# Mutating a minibinder at a strand of SelD

A phenylalanine, flanked by isoleucines and a methionine, marks the binding site on the target, the selenide, water dikinase SelD from Gammaproteobacteria. A 74-residue minibinder pairs its third strand with the target strand bearing this phenylalanine and lays its first helix over the neighbouring side chains. All structures and changes in binding described here are computed predictions, not observations.

Target sequence: YDLGNGTSIISTTDFFMPIVDNPFDFGRIAATNAISDIFAMGGKPLMAIAILGWPINTIPPEVAREVIDGGRFACQQAGIALAGGHSIDAPEPIFGLAVTGVVPTERVKRNSTA

Starting binder: SKRYRMNVNMIFITYDEDGNEVVLDVEDIDEEFEADIEDILSIIEEVPLLAFNLFLNSKARRLSLTVIIYQIDN

Predicted structure:
């Protein structure tokens, strides 16, 4: 795969603290926002990794698993793989999907100057 | 190895009493460098983790990160 053919790599991540009470919906919404940012730039999402911050002494890991499942659902709906993830101890729940995609370089230059 | 240009944009966001987004800070980084494709893949994995740590040390409740990398000719 050759990046020198006028193709740019883009990676978008949105980190959110909880915006809804349901953990599955929290994960789904956060992931959907990150995937949508690739499409908004005119790109094609290819794959994603999950980054989760979790207060391990305060909230059970079963709840964190629901957040990840929500993110996985959004990836499945978008037709991309959730290729991995990182879990990090944090004082509050935080979730972001780092979505990697490609876009023609000429489109990126126009968008960055807008 | 090839020559690349990278733009990193970070927008740190919080919310007011009405639930409206309020921008706390914007960071833009624009760099040129030489790298192999393996270095590019490592950057794509590492930058979101660095941004996560910046987010933890901030007052923001949302962080929007965009990384754009493309090849440039010498």
């Amino acid at each position: 795969y050759d990046l020198g053919n006028g193709t740019s790599i883009i990676s978008t991540t949105d980190f959110f603290m909880p915006i809804v009470d349901n953990p599955f919906d929290f994960g789904r919404i956060a992931a959907t926002n990150a995937i949508s940012d690739i499409f908004a730039m005119g790109g094609k999402p290819l794959m994603a990794i999950a980054i989760l911050g979790w207060p391990i002494n305060t909230i059970p890991p079963e709840v964190a698993r629901e957040v990840i499942d929500g993110g996985r659902f959004a990836c499945q709906q978008a037709g991309i793989a959730l290729a991995g993830g990182h879990s990090i101890d944090a004082p509050e729940p935080i979730f972001g999907l780092a979505v990697t995609g490609v876009v023609p370089t000429e489109r990126v230059k126009r968008n960055s100057t807008a | 190895s090839k020559r690349y240009r990278m733009n990193v944009n970070m927008i740190f966001i919080t919310y007011d009493e009405d639930g409206n987004e309020v921008v706390l800070d914007v960071e833009d980084i624009d760099e040129e460098f030489e790298a192999d494709i393996e270095d590019i893949l490592s950057i794509i994995e590492e930058v979101p983790l660095l941004a996560f740590n910046l987010f933890l040390n901030s007052k923001a409740r949302r962080l929007s990160l965009t990384v754009i990398i493309y090849q440039i000719d010498n």

Each variant is made from, and compared with, the best binder so far, called the working design.

## I37F

Ile37, in the binder's helix, rests against the target's Leu3. When it is replaced by phenylalanine, predicted binding rises. The ring meets the target's Ile9 instead, and its larger nonpolar surface may cover this area better. I37F enters the working design.

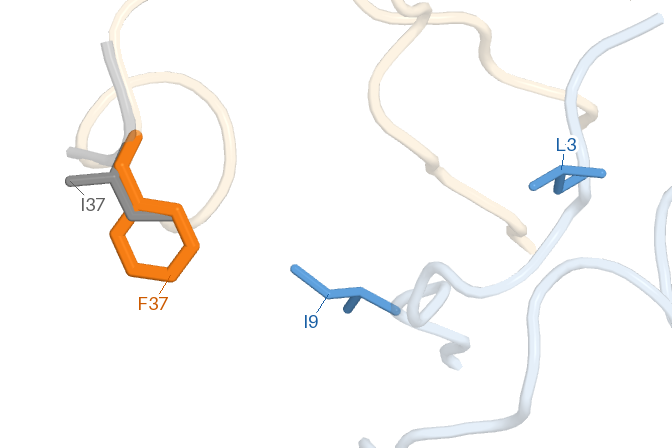
I37F beside the target's Leu3 and Ile9, with the old side chain gray, the new one orange and target residues blue. Here and below, any dashes link polar atoms that lie close in one sampled model; the description keeps to bonds found in a majority of the models.

## V67I

The binder's Val67 pairs through its backbone with the target's Ser11. Isoleucine here appears to have no real effect on predicted binding. The backbone bond persists and the side chain now touches Ser11, but a small polar partner probably offers little hydrophobic reward. Valine stays.

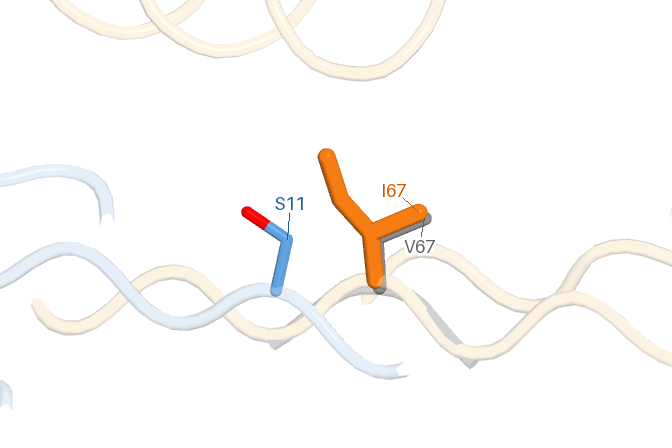
V67I with the target's Ser11.

## L63T

Leu63, on the binder's pairing strand, bonds to the backbone of the target's Phe15 and lies against its ring. Threonine is expected to leave the binder holding less tightly. Both contacts survive, so the cost may come from covering the ring with a smaller, more polar side chain. Leucine is kept.

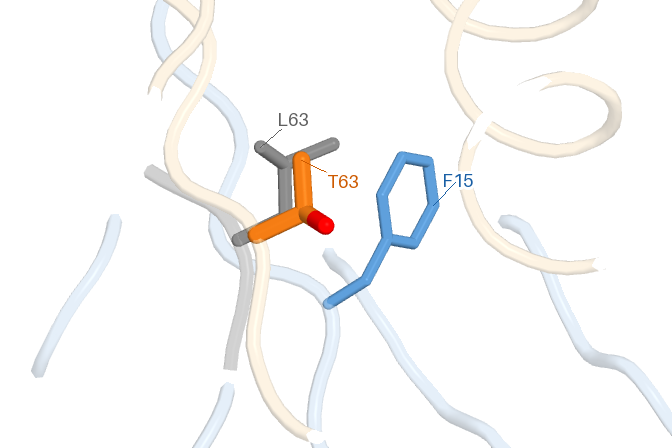
L63T with the target's Phe15.

## P48T

Pro48 sits within the binder's helix and touches the target's Ala98. For predicted binding, threonine is beneficial, and P48T is carried forward.

Thr48 contacts the target's Phe15, and the surrounding interface shifts. The binder's Ile40 takes over from Ile44 against the target's Ile9, and its Gln71 gains a hydrogen bond to the target's Asp2. Proline lacks the amide hydrogen that helical bonding uses, so removing it may let the helix settle more favorably.

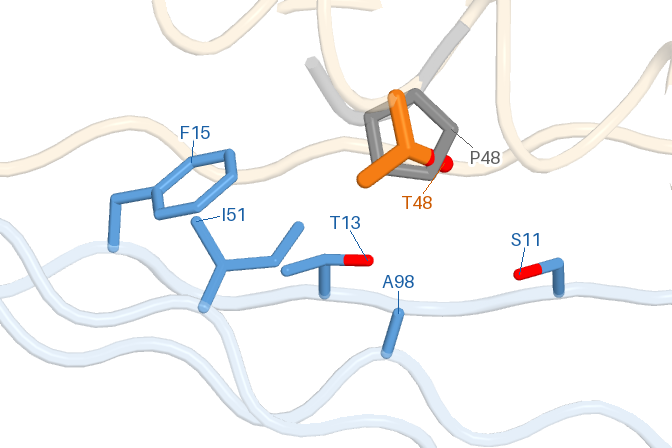
P48T among the target's Ser11, Thr13, Phe15, Ile51 and Ala98.

## F55R

Phe55 of the binder's helix nestles among the target's Phe15, Met17 and Ile94. Set against arginine at this position, the working design has the predicted advantage. Arg55 keeps Ile94 and forms a salt bridge with the target's Glu92, but leaves Phe15 and Met17. The ion pair apparently cannot repay bringing a charge into this nonpolar cluster.

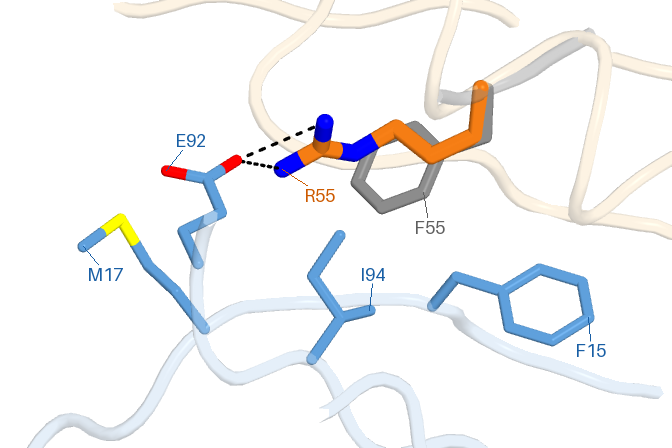
F55R with the target's Phe15, Met17, Glu92 and Ile94.

## F37E, E46D and V67I

In the working design, Phe37 now lies against the target's Tyr1, Glu46 in the helix has no lasting partner, and Val67 pairs with the target's Ser11. With all three mutated, association is strongly disfavored in the prediction.

Glu37 hydrogen-bonds to the backbone of the target's Leu3 but brings its negative charge near Asp2. Asp46 remains uninvolved and Ile67 keeps the backbone pairing. Since V67I was neutral earlier, repulsion at position 37 is a plausible cause, though this variant does not isolate it.

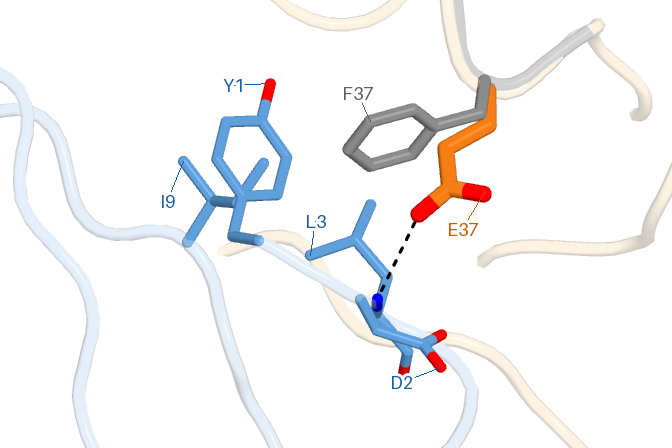
F37E with the target's Tyr1, Asp2, Leu3 and Ile9.

## L65Y

The binder's Leu65 meets the target's Thr13 through both backbone and side chain. With tyrosine substituted, modelled binding drops sharply. Tyr65 keeps these contacts and adds a backbone hydrogen bond involving the target's Thr12, while the binder's Gln71 loses its hold on the target's Asp2 and Leu3. The bulky ring may disturb how the paired strands sit.

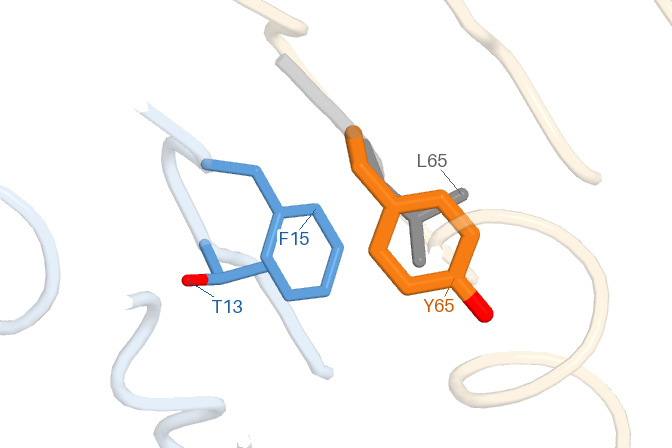
L65Y with the target's Thr13 and Phe15.

## Q71E

Gln71, toward the end of the binder's pairing strand, hydrogen-bonds to the target's Asp2 and to the backbone of Leu3 and Gly4. Glutamate appears to impair predicted binding. Those bonds vanish, and the new carboxylate sits near Asp2. The two side chains are similar in shape, so the likely cause is exchanging a hydrogen-bond donor for a repelling charge.

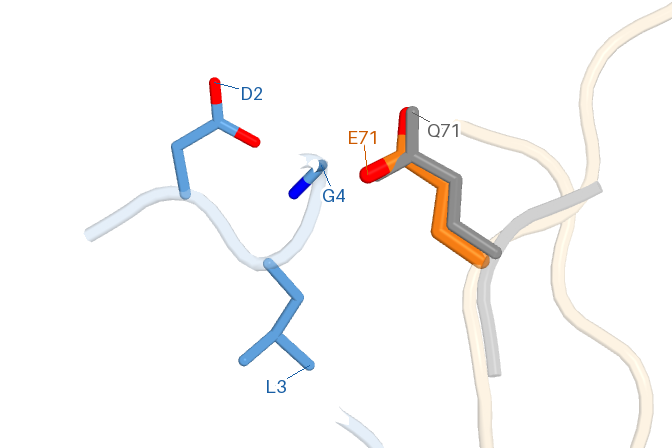
Q71E with the target's Asp2, Leu3 and Gly4.

## N7L

Asn7, in the binder's first strand, makes no persistent contact with the target. Leucine there is expected to leave the binder holding much less tightly. Leu7 finds no partner either, and the binder's Gln71 parts from the target's Asp2 and Leu3. Contacts at position 7 do not explain the result, which may arise through the binder's own fold.

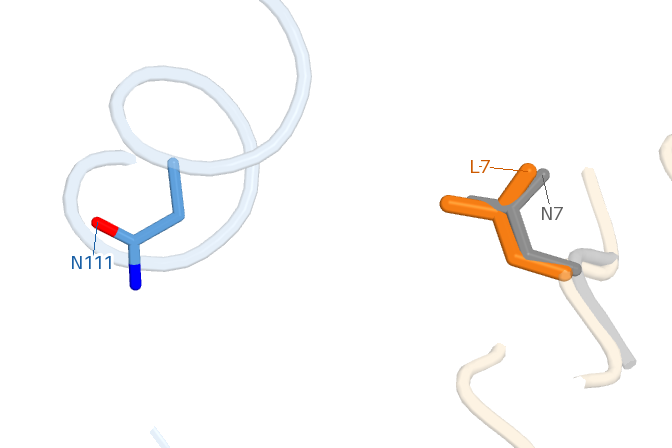
N7L with the target's Asn111.

## K2Q

Lys2, also in the binder's first strand, only grazes the target's Tyr1. For computed binding, glutamine is highly detrimental. Gln2 has no stable contact, and the binder's Gln71 again loses hydrogen bonds. A positive charge may be useful near the target's Asp2, but so faint an original contact leaves the size of the loss unexplained.

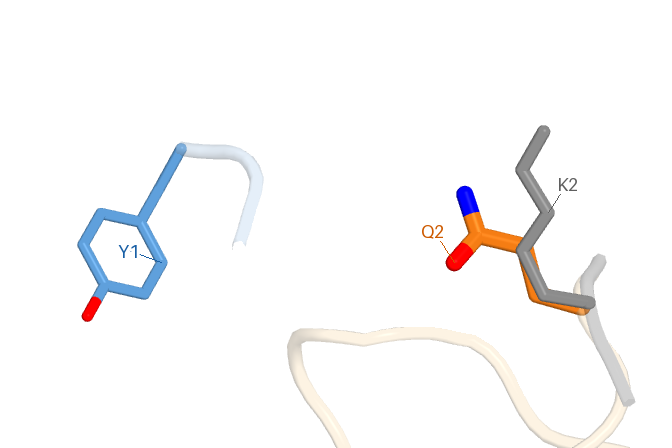
K2Q with the target's Tyr1.

## E45R, F52M and A60L

In the binder's helix, Glu45 hydrogen-bonds to the target's His86, and Phe52 lies among its Phe15, Ile51, Gly53, Ile88 and Ile94. Ala60, in a binder loop, brushes the target's Met17. Against this triple mutant, the working design has a large predicted advantage.

Arg45 touches His86 without the hydrogen bond, Met52 gives up Gly53 and Ile94, and Leu60 remains marginal. Both the lost bond and the less complete packing could matter, and their effects cannot be separated.

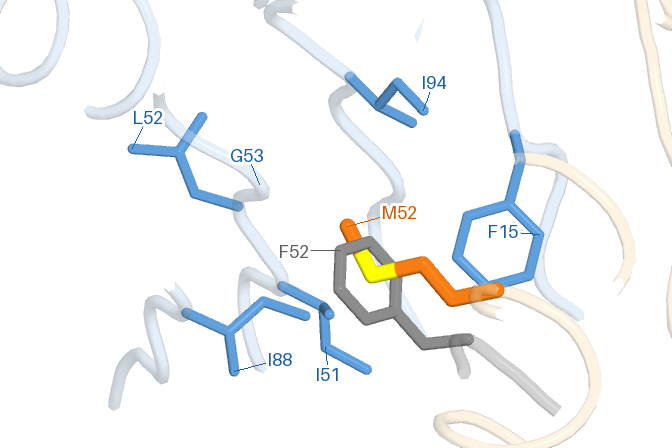
F52M among the target's Phe15, Ile51, Leu52, Gly53, Ile88 and Ile94.

## E45N, R62S and D73H

Here the binder's Glu45, partner of the target's His86, changes along with Arg62, which forms a salt bridge with the target's Asp14 and leans on Phe16. Asp73, in the binder's tail, has no regular partner. Modelled association is heavily disfavored relative to the working design.

Asn45 loses His86, Ser62 retains only Phe16, and His73 gains nothing. Shortening the side chains at 45 and 62 removes polar links on both helix and strand, and either loss could be responsible.

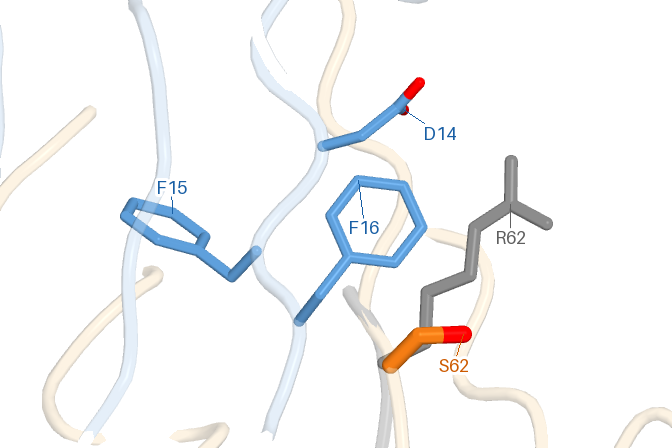
R62S with the target's Asp14, Phe15 and Phe16.

## L56F

Leu56 of the binder's helix touches the target's Ile94. With phenylalanine in its place, predicted binding falls steeply. The ring keeps Ile94 and adds the target's Pro91, yet the binder's distant Gln71 loses Asp2 and Leu3. A rigid ring against this target loop may push the binder out of position.

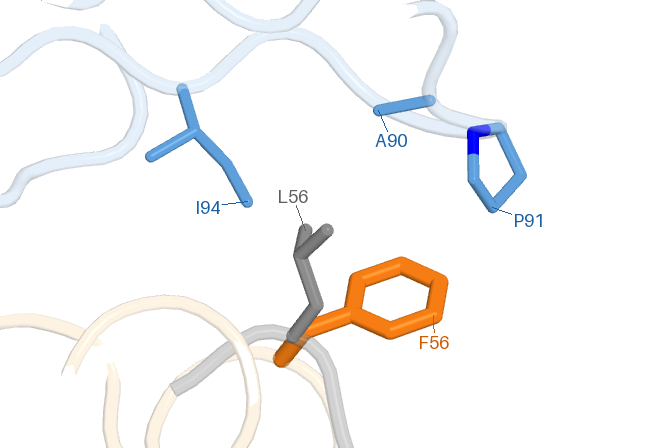
L56F with the target's Ala90, Pro91 and Ile94.

## F37M, E45K and R61Y

The binder's Phe37 contacts the target's Tyr1, and its Glu45 bonds to His86. Its Arg61, on the pairing strand, pairs with the target's Met17 and forms a salt bridge with Glu92. Mutating all three appears to impair predicted binding severely.

Met37 spreads across the target's Tyr1, Asp2 and Leu3, Lys45 hardly reaches His86, and Tyr61 keeps Met17 but loses the salt bridge. The missing polar interactions are likely contributors, although no mutation can be singled out.

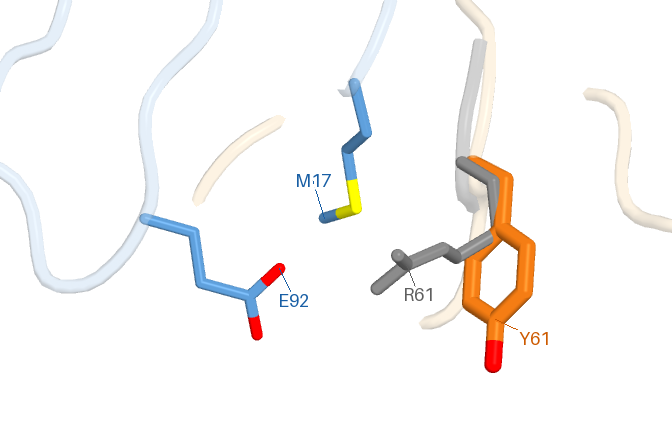
R61Y with the target's Met17 and Glu92.

## M10L, F55M and L56M

Met10, in the binder's first strand, has no lasting target contact. In the helix, Phe55 touches the target's Phe15, Met17 and Ile94, while Leu56 touches Ile94. Together, the mutations are expected to leave the binder holding more tightly, and all three join the working design.

Leu10 still has no partner, Met55 keeps Phe15 and Ile94, and Met56 moves to the target's Ala90. Flexible, nonpolar methionines may fit where the charge of Arg55 and the ring of Phe56 did not, though Leu10 could also help from within the fold. The gain belongs to the set.

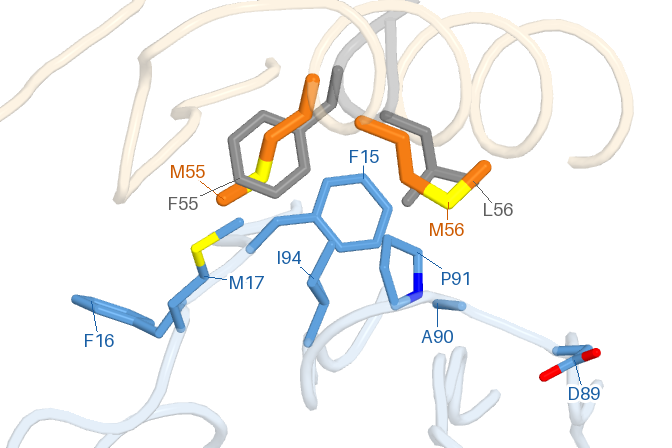
F55M and L56M with the target's Phe15, Phe16, Met17, Asp89, Ala90, Pro91 and Ile94.

## N53Y

Asn53, in the binder's helix, does not consistently touch the target. For predicted binding, tyrosine is about neutral. It reaches the target's Ile88, but this contact is probably too peripheral to add much. Asparagine is retained.

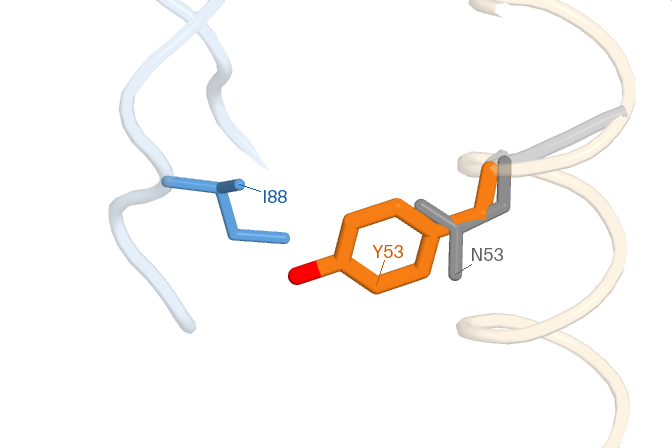
N53Y with the target's Ile88.

## F37E

The binder's Phe37, still against the target's Tyr1, now becomes glutamate on its own. The computed advantage lies overwhelmingly with the working design. Glu37 again bonds to the backbone of the target's Leu3 while approaching Asp2, and the binder's Gln71 loses its bonds to both. This mutation alone thus suffices for a large predicted loss, probably through repulsion and the removal of nonpolar packing.

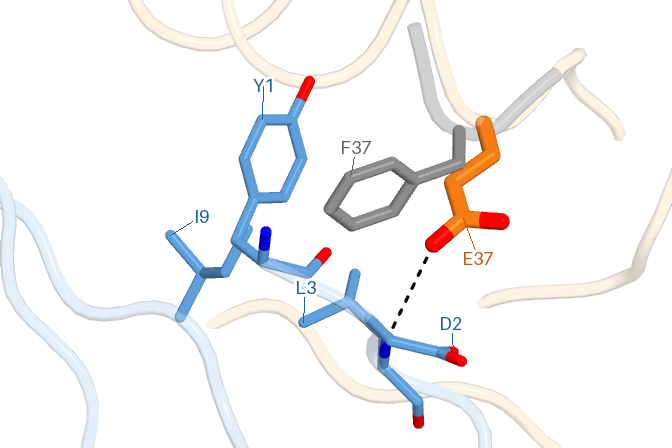
F37E with the target's Tyr1, Asp2, Leu3 and Ile9.

## L63F

The binder's Leu63 still pairs with and covers the target's Phe15. With phenylalanine here, predicted association is strongly disfavored. Phe63 keeps both interactions, but the binder's Met55 loses contact with Phe15, suggesting crowding. Since the smaller threonine also fared worse, leucine seems well matched to this space.

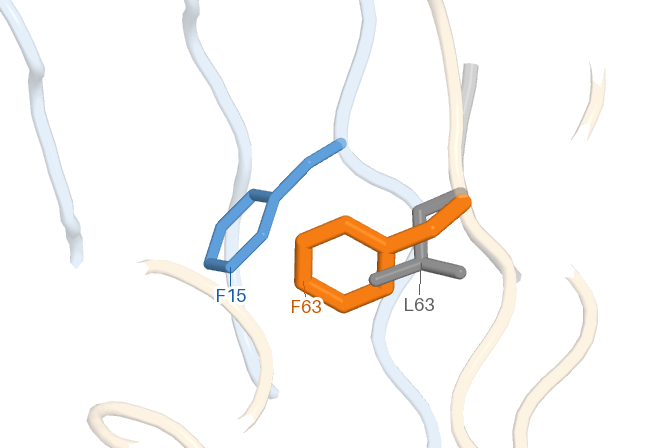
L63F with the target's Phe15.

## The final design and what SelD favors

The best design carries M10L, I37F, P48T, F55M and L56M. Its predicted binding is far better than that of the starting binder, and its interface is modelled with confidence.

Final binder: SKRYRMNVNLIFITYDEDGNEVVLDVEDIDEEFEADFEDILSIIEEVTLLAFNLMMNSKARRLSLTVIIYQIDN

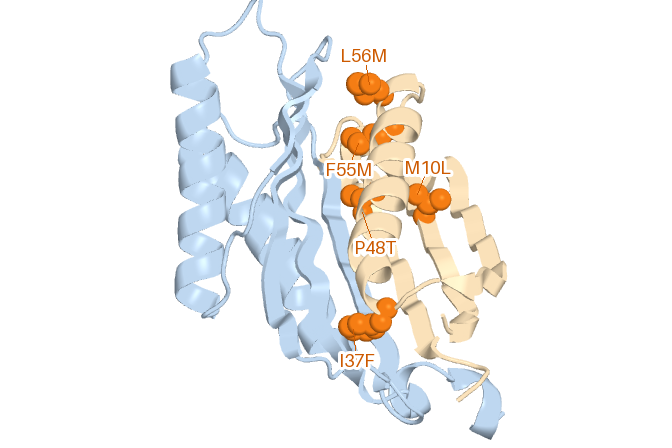
The final complex, with the target pale blue, the binder pale orange and side chains that differ from the start shown as orange spheres.

The predictions favor a binder strand that pairs, through positions 61, 63, 65, 67 and 69, with the target's backbone from Met17 to Ile9. Leucine is preferred at 63 and 65, while 67 accepts valine or isoleucine. Over the target's Phe15 and nearby isoleucines, the helix does best with threonine at 48, phenylalanine at 52 and methionines at 55 and 56, although the choices at 52, 55 and 56 rest on combined mutations.

Near the target's Asp2, the predictions favor an aromatic side chain at binder position 37 and a neutral hydrogen-bond donor at 71. They also support keeping the binder's Glu45, Arg61 and Arg62 opposite the target's His86, Glu92 and Asp14, respectively, though none was changed alone.

The changes predicted to be costly are negative charge near the target's Asp2, arginine at binder position 55, and aromatic rings at 56, 63 or 65. The binder's Lys2 and Asn7 are also best retained, despite having little or no contact with the target.